The target is a double-stranded DNA-binding protein from Mesangiospermae, or possibly one domain of it.

Target sequence: MADPELEAIRQRRMQELMAQHGVGGSGGKQQNPEQQRANEDAKREAEERRQMMLSQILSAEARERIARIALVKPEKAKGVEDVILKAAQMGQIAEKVSEERLISLLEQINNQTTKQTKVTIHRRRSVLDDDD

Starting minibinder: SAKEDILWATLAIALAALWQFDDDDGDDDGGPTEVPAATVVPDGNGNFRVEEEEVPFKNRDELIDHAARTFQEATSLIRSQ

Folding the sequences together gives this model.
Amino acid sequence: MADPELEAIRQRRMQELMAQHGVGGSGGKQQNPEQQRANEDAKREAEERRQMMLSQILSAEARERIARIALVKPEKAKGVEDVILKAAQMGQIAEKVSEERLISLLEQINNQTTKQTKVTIHRRRSVLDDDD
Amino acid sequence: SAKEDILWATLAIALAALWQFDDDDGDDDGGPTEVPAATVVPDGNGNFRVEEEEVPFKNRDELIDHAARTFQEATSLIRSQ
């Protein structure tokens, strides 16, 4: 389907992305409505892609577990998503992550963050710590 | 499965470090925050193990990039061995 209006919009979006990468001037406050819409579309597309990848990488139950964590600690849930997304984008996660695998991962994370006060890390005794 | 367990252990260490990084919100000298970082090394018997070393990171993006690179290296190492 060679709609010329659609083609022009697509080309303009491509040029907008190139300007953001090659020329650091598109961050100005005087953005045309077309540039502002392109920025909003790029953010929306990135968020939709993020959610699509998460749904392909994680089972539905695993996604629900992360969403519940996000209600309480949104920054921590985002961190989990970011690392899993990056690993999957590099092709390192070949199989869908089940809820059981995710729960085990979260348990290990919680245990390590709290166990660090219980369990002495015996590899390198670098005692540079940041106590409260 | 053992291979997957090692990769997932590497992820767990990186995520725990990220959560520790977020809790430590840069309230000290404004210098880098040292958090545990994982490395997968061969055991010499066709197995692998995870080593932890505290590594200074200035921000979350550095930690996430390091974690992703570590996973990539670990995957390549496990596949080649």

All structures and binding effects described here are computed predictions, and none has been measured.

## Trial 1: Position 60

Arg60Tyr, in the binder's second helix, is predicted to weaken binding. Arg60 only grazes the target's Glu75, Lys78, Gly79 and Asp82, yet with tyrosine the binder cannot be placed reliably. A positive charge may suit this partly acidic patch. The starting design remains the incumbent.

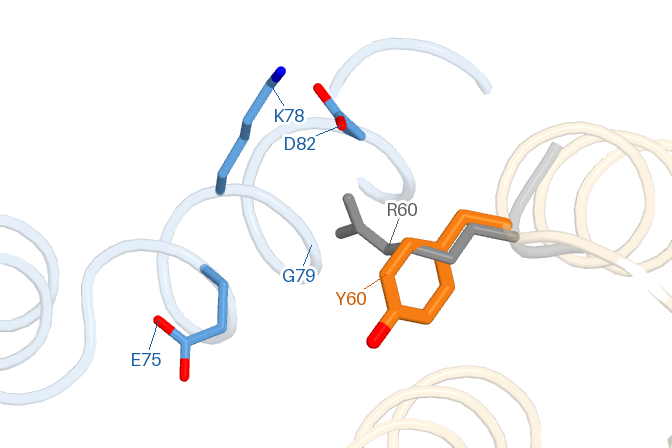
Arg60Tyr overlaid on the earlier pose near Glu75, Lys78 and Asp82, with the old side chain gray, the new one orange and target residues blue. In every panel, a dashed line is a polar contact in that particular model; the discussion ignores those that don't recur across predictions.

## Trial 2: Position 67

Ala67Ile, also in helix 2, leaves predicted affinity about level and is dropped. Alanine makes no lasting contact, while isoleucine brushes target Val83. The binder shifts, gaining packing through Leu7, Leu11 and Ala14 but losing Asp65's salt bridge to target Lys86, changes that may cancel.

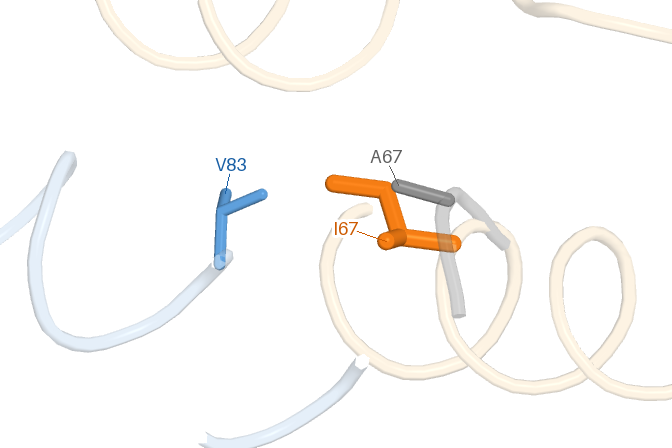
Ala67Ile beside target Val83.

## Trial 3: Positions 12, 16, 52 and 54

With Ala12Pro, Ala16Ile, Glu52Asp and Glu54Leu, the modelled interaction is essentially unchanged, so the incumbent stays. The pose moves: in helix 1, Pro12 adds target Leu105 to its Gln108 contact, while Ile16 keeps target Ile109 but loses Gln112. Neither new strand residue engages the target.

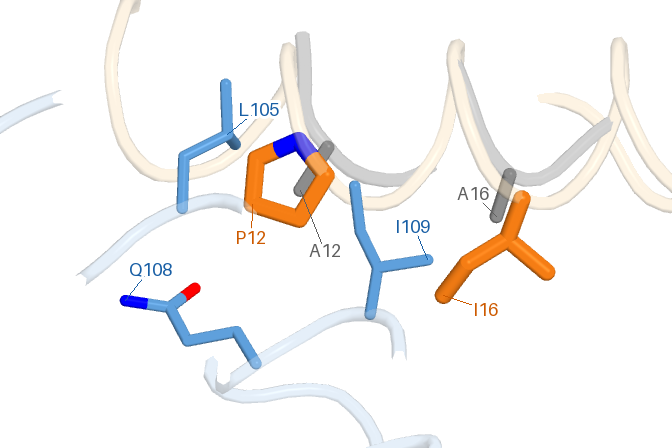
Ala12Pro and Ala16Ile near target Leu105, Gln108 and Ile109, with the old binder overlaid on the new pose.

## Trial 4: Positions 16 and 52

Ala16Gln with Glu52Ser makes no real difference to predicted binding and is not kept. In a shifted pose, Gln16 retains alanine's packing against target Ile109 and Gln112 and hydrogen-bonds to the latter. Ser52 loses glutamate's faint touch on Gln112. An added hydrogen bond need not bring a net gain.

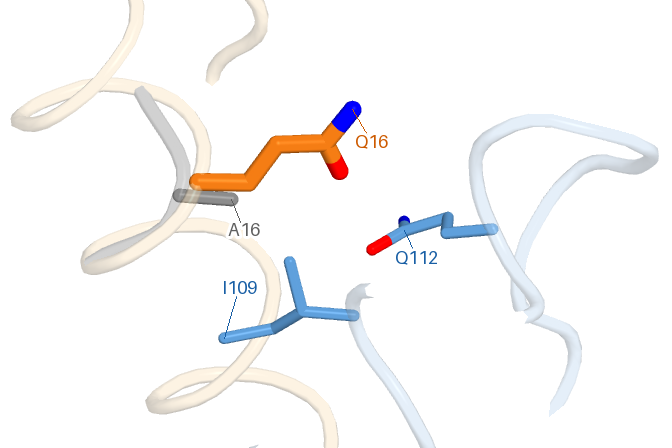
Ala16Gln near target Ile109 and Gln112, with the old binder overlaid on the new pose.

## Trial 5: Position 71

Phe71Met is predicted to strengthen binding and becomes the incumbent. Both side chains reach from helix 2 to target Ala87 and Gln92. Nearby, binder Leu11 gains target Val83, and Leu15 trades Val83 and Leu105 for Gly79. Flexible methionine may let the helices settle better than a rigid ring does.

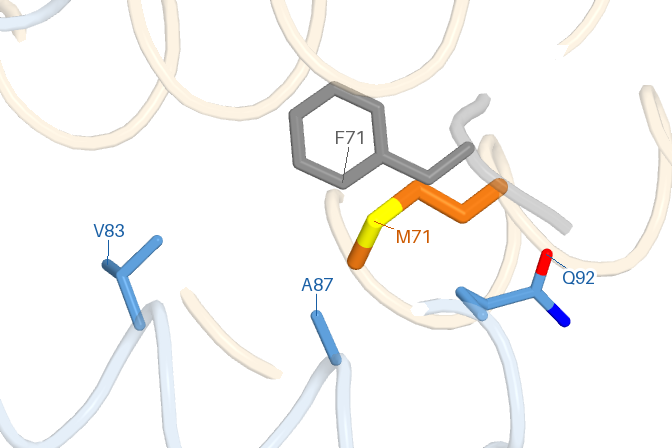
Phe71Met beside target Val83, Ala87 and Gln92.

## Trial 6: Positions 4 and 12

Glu4Tyr plus Ala12Leu sharply decreases predicted affinity, and both are discarded. Tyr4 rests against target Arg101, replacing a glutamate close to the target's like-charged Glu95, and Leu12 adds Ile109 to its Gln108 contact. However, binder Trp19 loses its hydrogen bond to target Lys76's backbone. The extra bulk may unseat helix 1, though neither mutation is isolated.

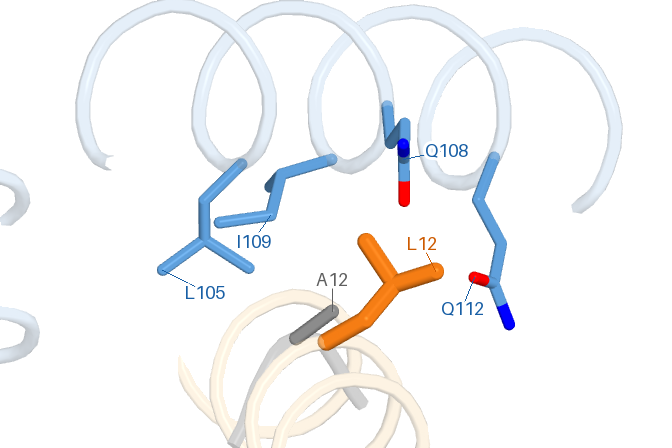
Ala12Leu among target Leu105, Gln108, Ile109 and Gln112.

## Trial 7: Position 24

Asp24Leu has no appreciable effect on the modelled interaction and is set aside. Neither residue at this helix 1 position holds a target contact, so the added hydrophobic surface apparently has no partner.

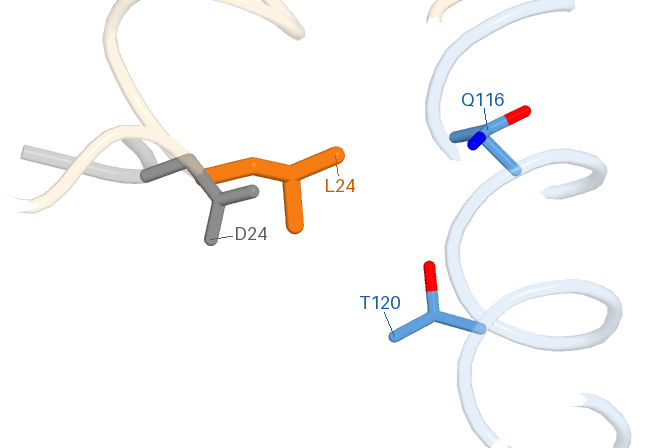
Asp24Leu with target Gln116 and Thr120, the old binder overlaid on the new pose.

## Trial 8: Position 15

Leu15Ile is predicted to boost binding and joins the incumbent. Leucine contacts target Gly79, Val80 and Ile109. Isoleucine gives up Gly79 but adds Val83 and Leu105, so its branching probably fits the hydrophobic patch between the target's helices better. Binder Gln20 also gains a hydrogen bond to target Gln116.

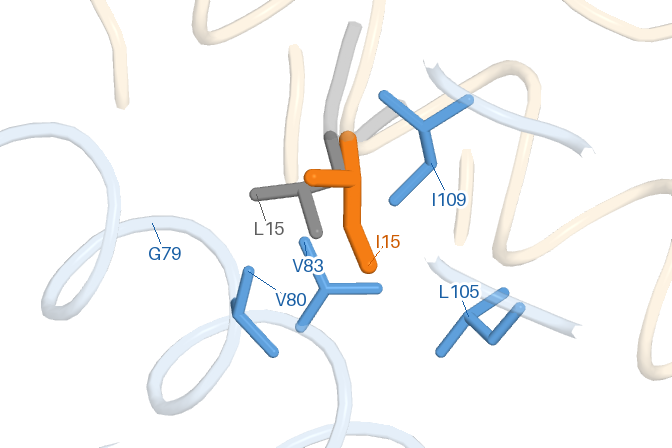
Leu15Ile among target Val80, Val83, Leu105 and Ile109.

## Trial 9: Positions 9, 16, 18 and 23

With Ala9Ile, Ala16Ile, Leu18Lys and Asp23Ala, all in helix 1, the modelled interaction gets weaker, and the incumbent stands. The isoleucines add packing against target Gln108 and Ile109, and Lys18 forms a salt bridge with Asp82. But the binder loses salt bridges from Asp23 to Lys76, Arg60 to Asp82 and Asp65 to Lys86. Lys18 may simply displace Arg60, while the other losses go unreplaced.

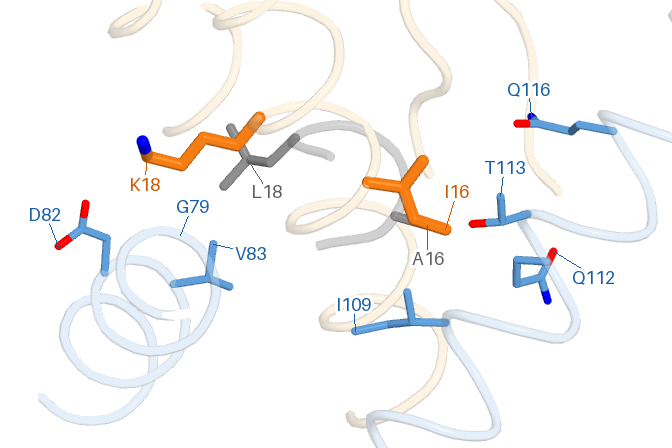
Ala16Ile and Leu18Lys near target Gly79, Asp82, Ile109 and Gln112.

## Trial 10: Positions 13 and 75

Ile13Asn with Thr75Arg increases predicted affinity, and both are carried forward. The pose shifts, and Asn13 hydrogen-bonds to target Gln112, which isoleucine only skimmed. In helix 2, Arg75 replaces threonine's hydrogen bond to target Gln92 with one to its backbone and also lies against it. Polar partners plausibly suit these glutamines, but the credit cannot be divided.

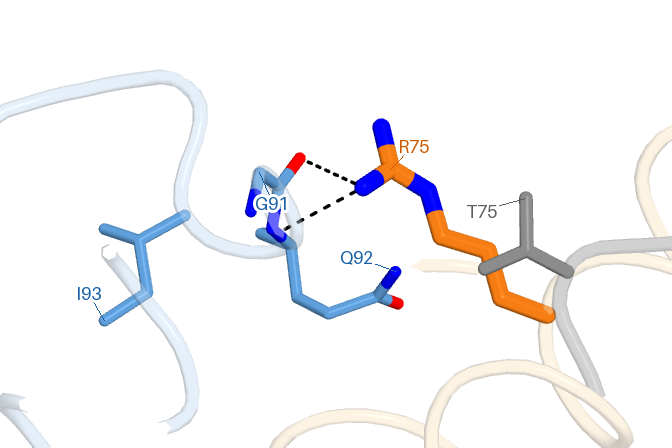
Thr75Arg near target Gly91, Gln92 and Ile93, with the old binder overlaid on the new pose.

## Trial 11: Positions 29 and 34

Asp29Glu and Glu34Pro together are predicted to diminish binding, so neither is kept. These loop and strand positions make no lasting target contact before or after. Binder Arg75 loses its hydrogen bond to target Gln92's backbone, suggesting an indirect effect.

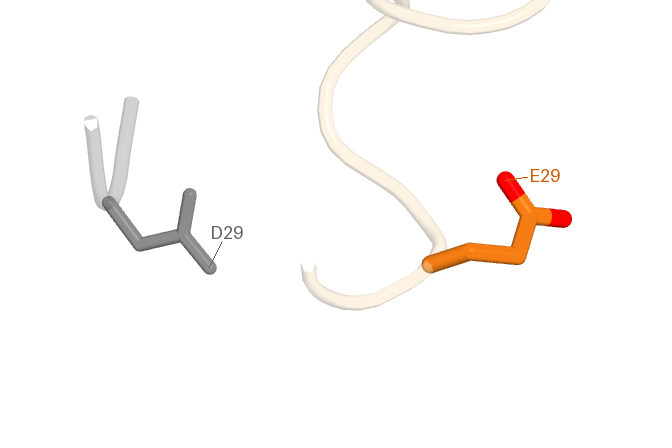
Asp29Glu, with the old binder overlaid on the new pose and no target residue close enough to draw.

## Trial 12: Position 19

Trp19Met decreases predicted affinity, and tryptophan stays. Its ring, in helix 1, covers target Lys76, Val80 and Ile109 and hydrogen-bonds to Lys76's backbone. Methionine keeps only the Lys76 packing, probably because it lacks both the broad surface and the ring NH.

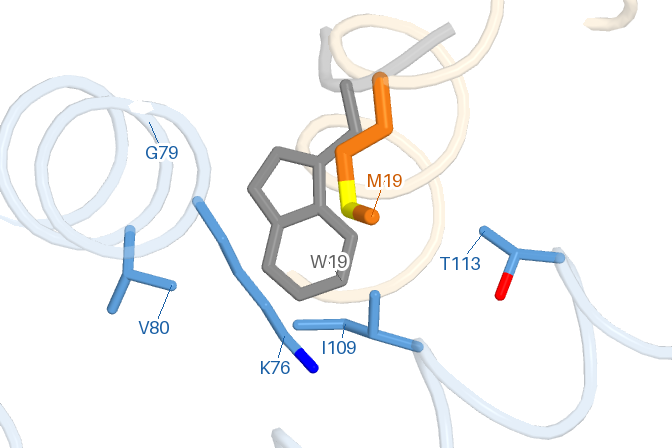
Trp19Met near target Lys76, Val80 and Ile109.

## Trial 13: Position 34

Glu34Pro alone is predicted to weaken binding and is dropped. Neither residue engages the target, so contacts do not explain this. Proline lacks a backbone NH and may disturb the binder's first strand, which could also account for trial 11.

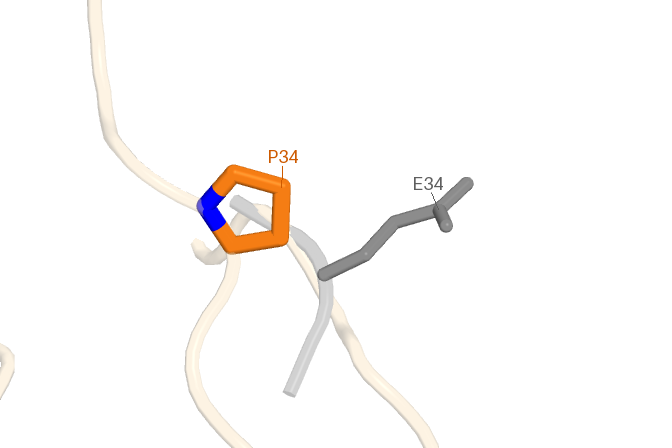
Glu34Pro, with no target residue close enough to draw.

## Trial 14: Positions 8, 51, 60 and 72

Under Trp8Arg, Glu51Ile, Arg60Thr and Gln72Lys, the modelled interaction gets much weaker, with no dependable placement, and the incumbent holds. Trp8 normally lies against target Val97, Arg101 and Leu105, Arg60 pairs with Asp82, and Gln72 touches Met90, while Glu51 has no partner. Replacing Trp8 with a positive charge beside Arg101 is a plausible cause, as is losing Arg60.

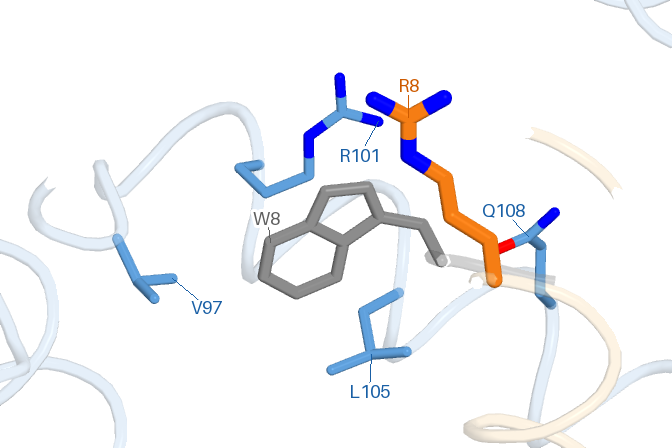
Trp8Arg overlaid on the earlier pose near target Val97, Arg101 and Leu105.

## Trial 15: Positions 36 and 60

Pro36Tyr with Arg60Tyr is predicted to diminish binding greatly and is discarded. Again no reliable pose emerges. Pro36, in strand 1, has no target partner, whereas tyrosine cannot replace Arg60's salt bridge to target Asp82. Trial 1 makes position 60 the likelier cause.

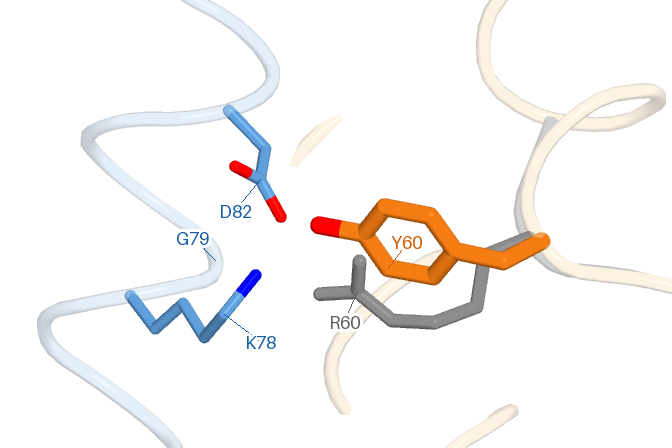
Arg60Tyr overlaid on the earlier pose near target Lys78, Gly79 and Asp82.

## Trial 16: Positions 19 and 20

Predicted affinity decreases with Trp19Met and Gln20Arg, leaving the incumbent in place. Arg20 hydrogen-bonds to target Gln112's backbone and rests against Gln116, which glutamine only grazed. That apparently cannot offset Met19 losing the same contacts as in trial 12.

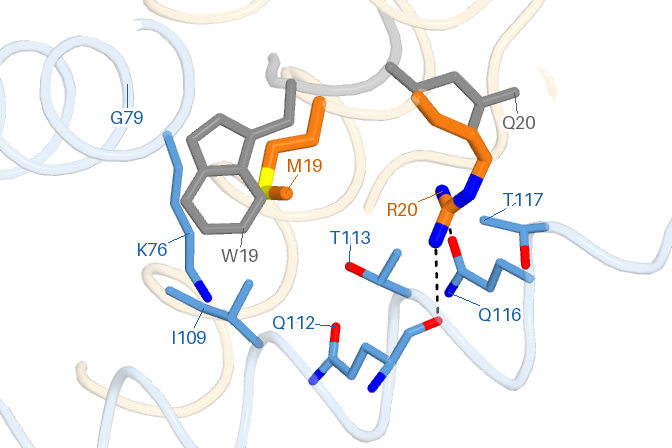
Trp19Met and Gln20Arg near target Lys76, Ile109, Gln112 and Gln116.

## Trial 17: Positions 11, 20, 31 and 36

Leu11Met, Gln20Arg, Gly31Arg and Pro36Tyr together make the modelled interaction stronger, giving a new incumbent. The binder shifts, and position 11 in helix 1 switches from target Val83 to Leu105. Arg20 only brushes target Gln112 and Thr113, and Arg31 and Tyr36 make no lasting contact. Methionine's reach may help, but no mutation is isolated.

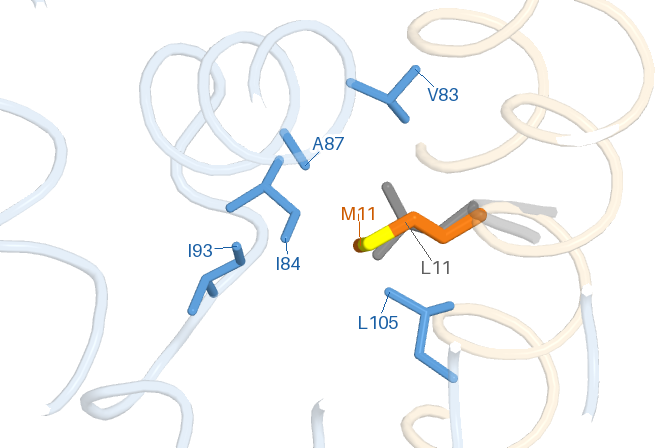
Leu11Met among target Val83, Ala87, Ile93 and Leu105.

## Trial 18: Position 67

Ala67Ile, on this incumbent, is predicted to weaken binding substantially and is not kept. Isoleucine presses against target Val83, the pose moves, binder Met11 leaves Leu105 for Ala87, and Arg75 loses a hydrogen bond to Gln92. Since the mutation was neutral in trial 2, the remodelled interface probably has less room for it.

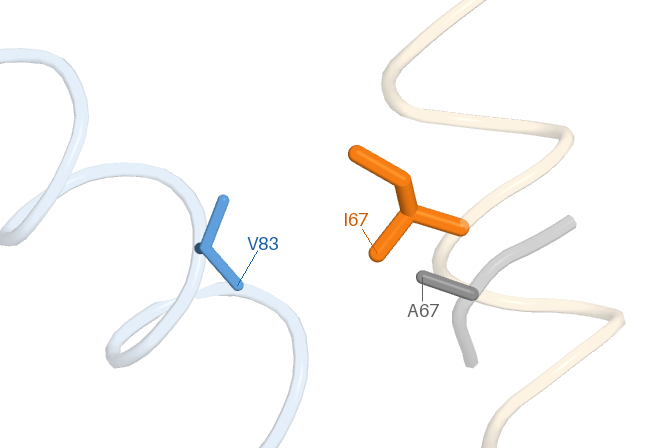
Ala67Ile next to target Val83.

## What the predictions favor

The best design is the incumbent from trial 17, carrying Leu11Met, Ile13Asn, Leu15Ile, Gln20Arg, Gly31Arg, Pro36Tyr, Phe71Met and Thr75Arg. Its predicted binding is far stronger than the starting design's, and its interface is modelled with confidence.

Final sequence: SAKEDILWATMANAIAALWRFDDDDGDDDGRPTEVYAATVVPDGNGNFRVEEEEVPFKNRDELIDHAARTMQEARSLIRSQ

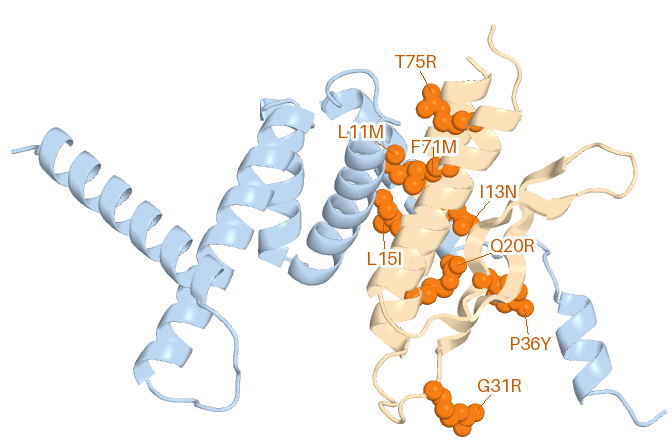
The final complex, with the target pale blue, the binder pale orange and side chains that differ from the start as orange spheres.

The predictions favor well-fitted hydrophobic side chains over the target's Val80, Val83, Leu105 and Ile109, supplied by the binder's Ile15 and Met11. Tryptophans flank these, with Trp8 against target Val97 and Arg101, and Trp19 bonding to Lys76's backbone. Beside target Ala87, methionine is preferred to phenylalanine at binder position 71.

Around this core, the favored design pairs Arg60 with target Asp82 and Asp65 with Lys86, and offers hydrogen bonds from Asn13 to Gln112 and from Arg75 to Gln92. The predictions argue against tyrosine at binder position 60, methionine at 19, proline at 34 and, once the interface is remodelled, isoleucine at 67. Leucine at 12 and arginine at 8 are also suspect, though each was tried only alongside other mutations.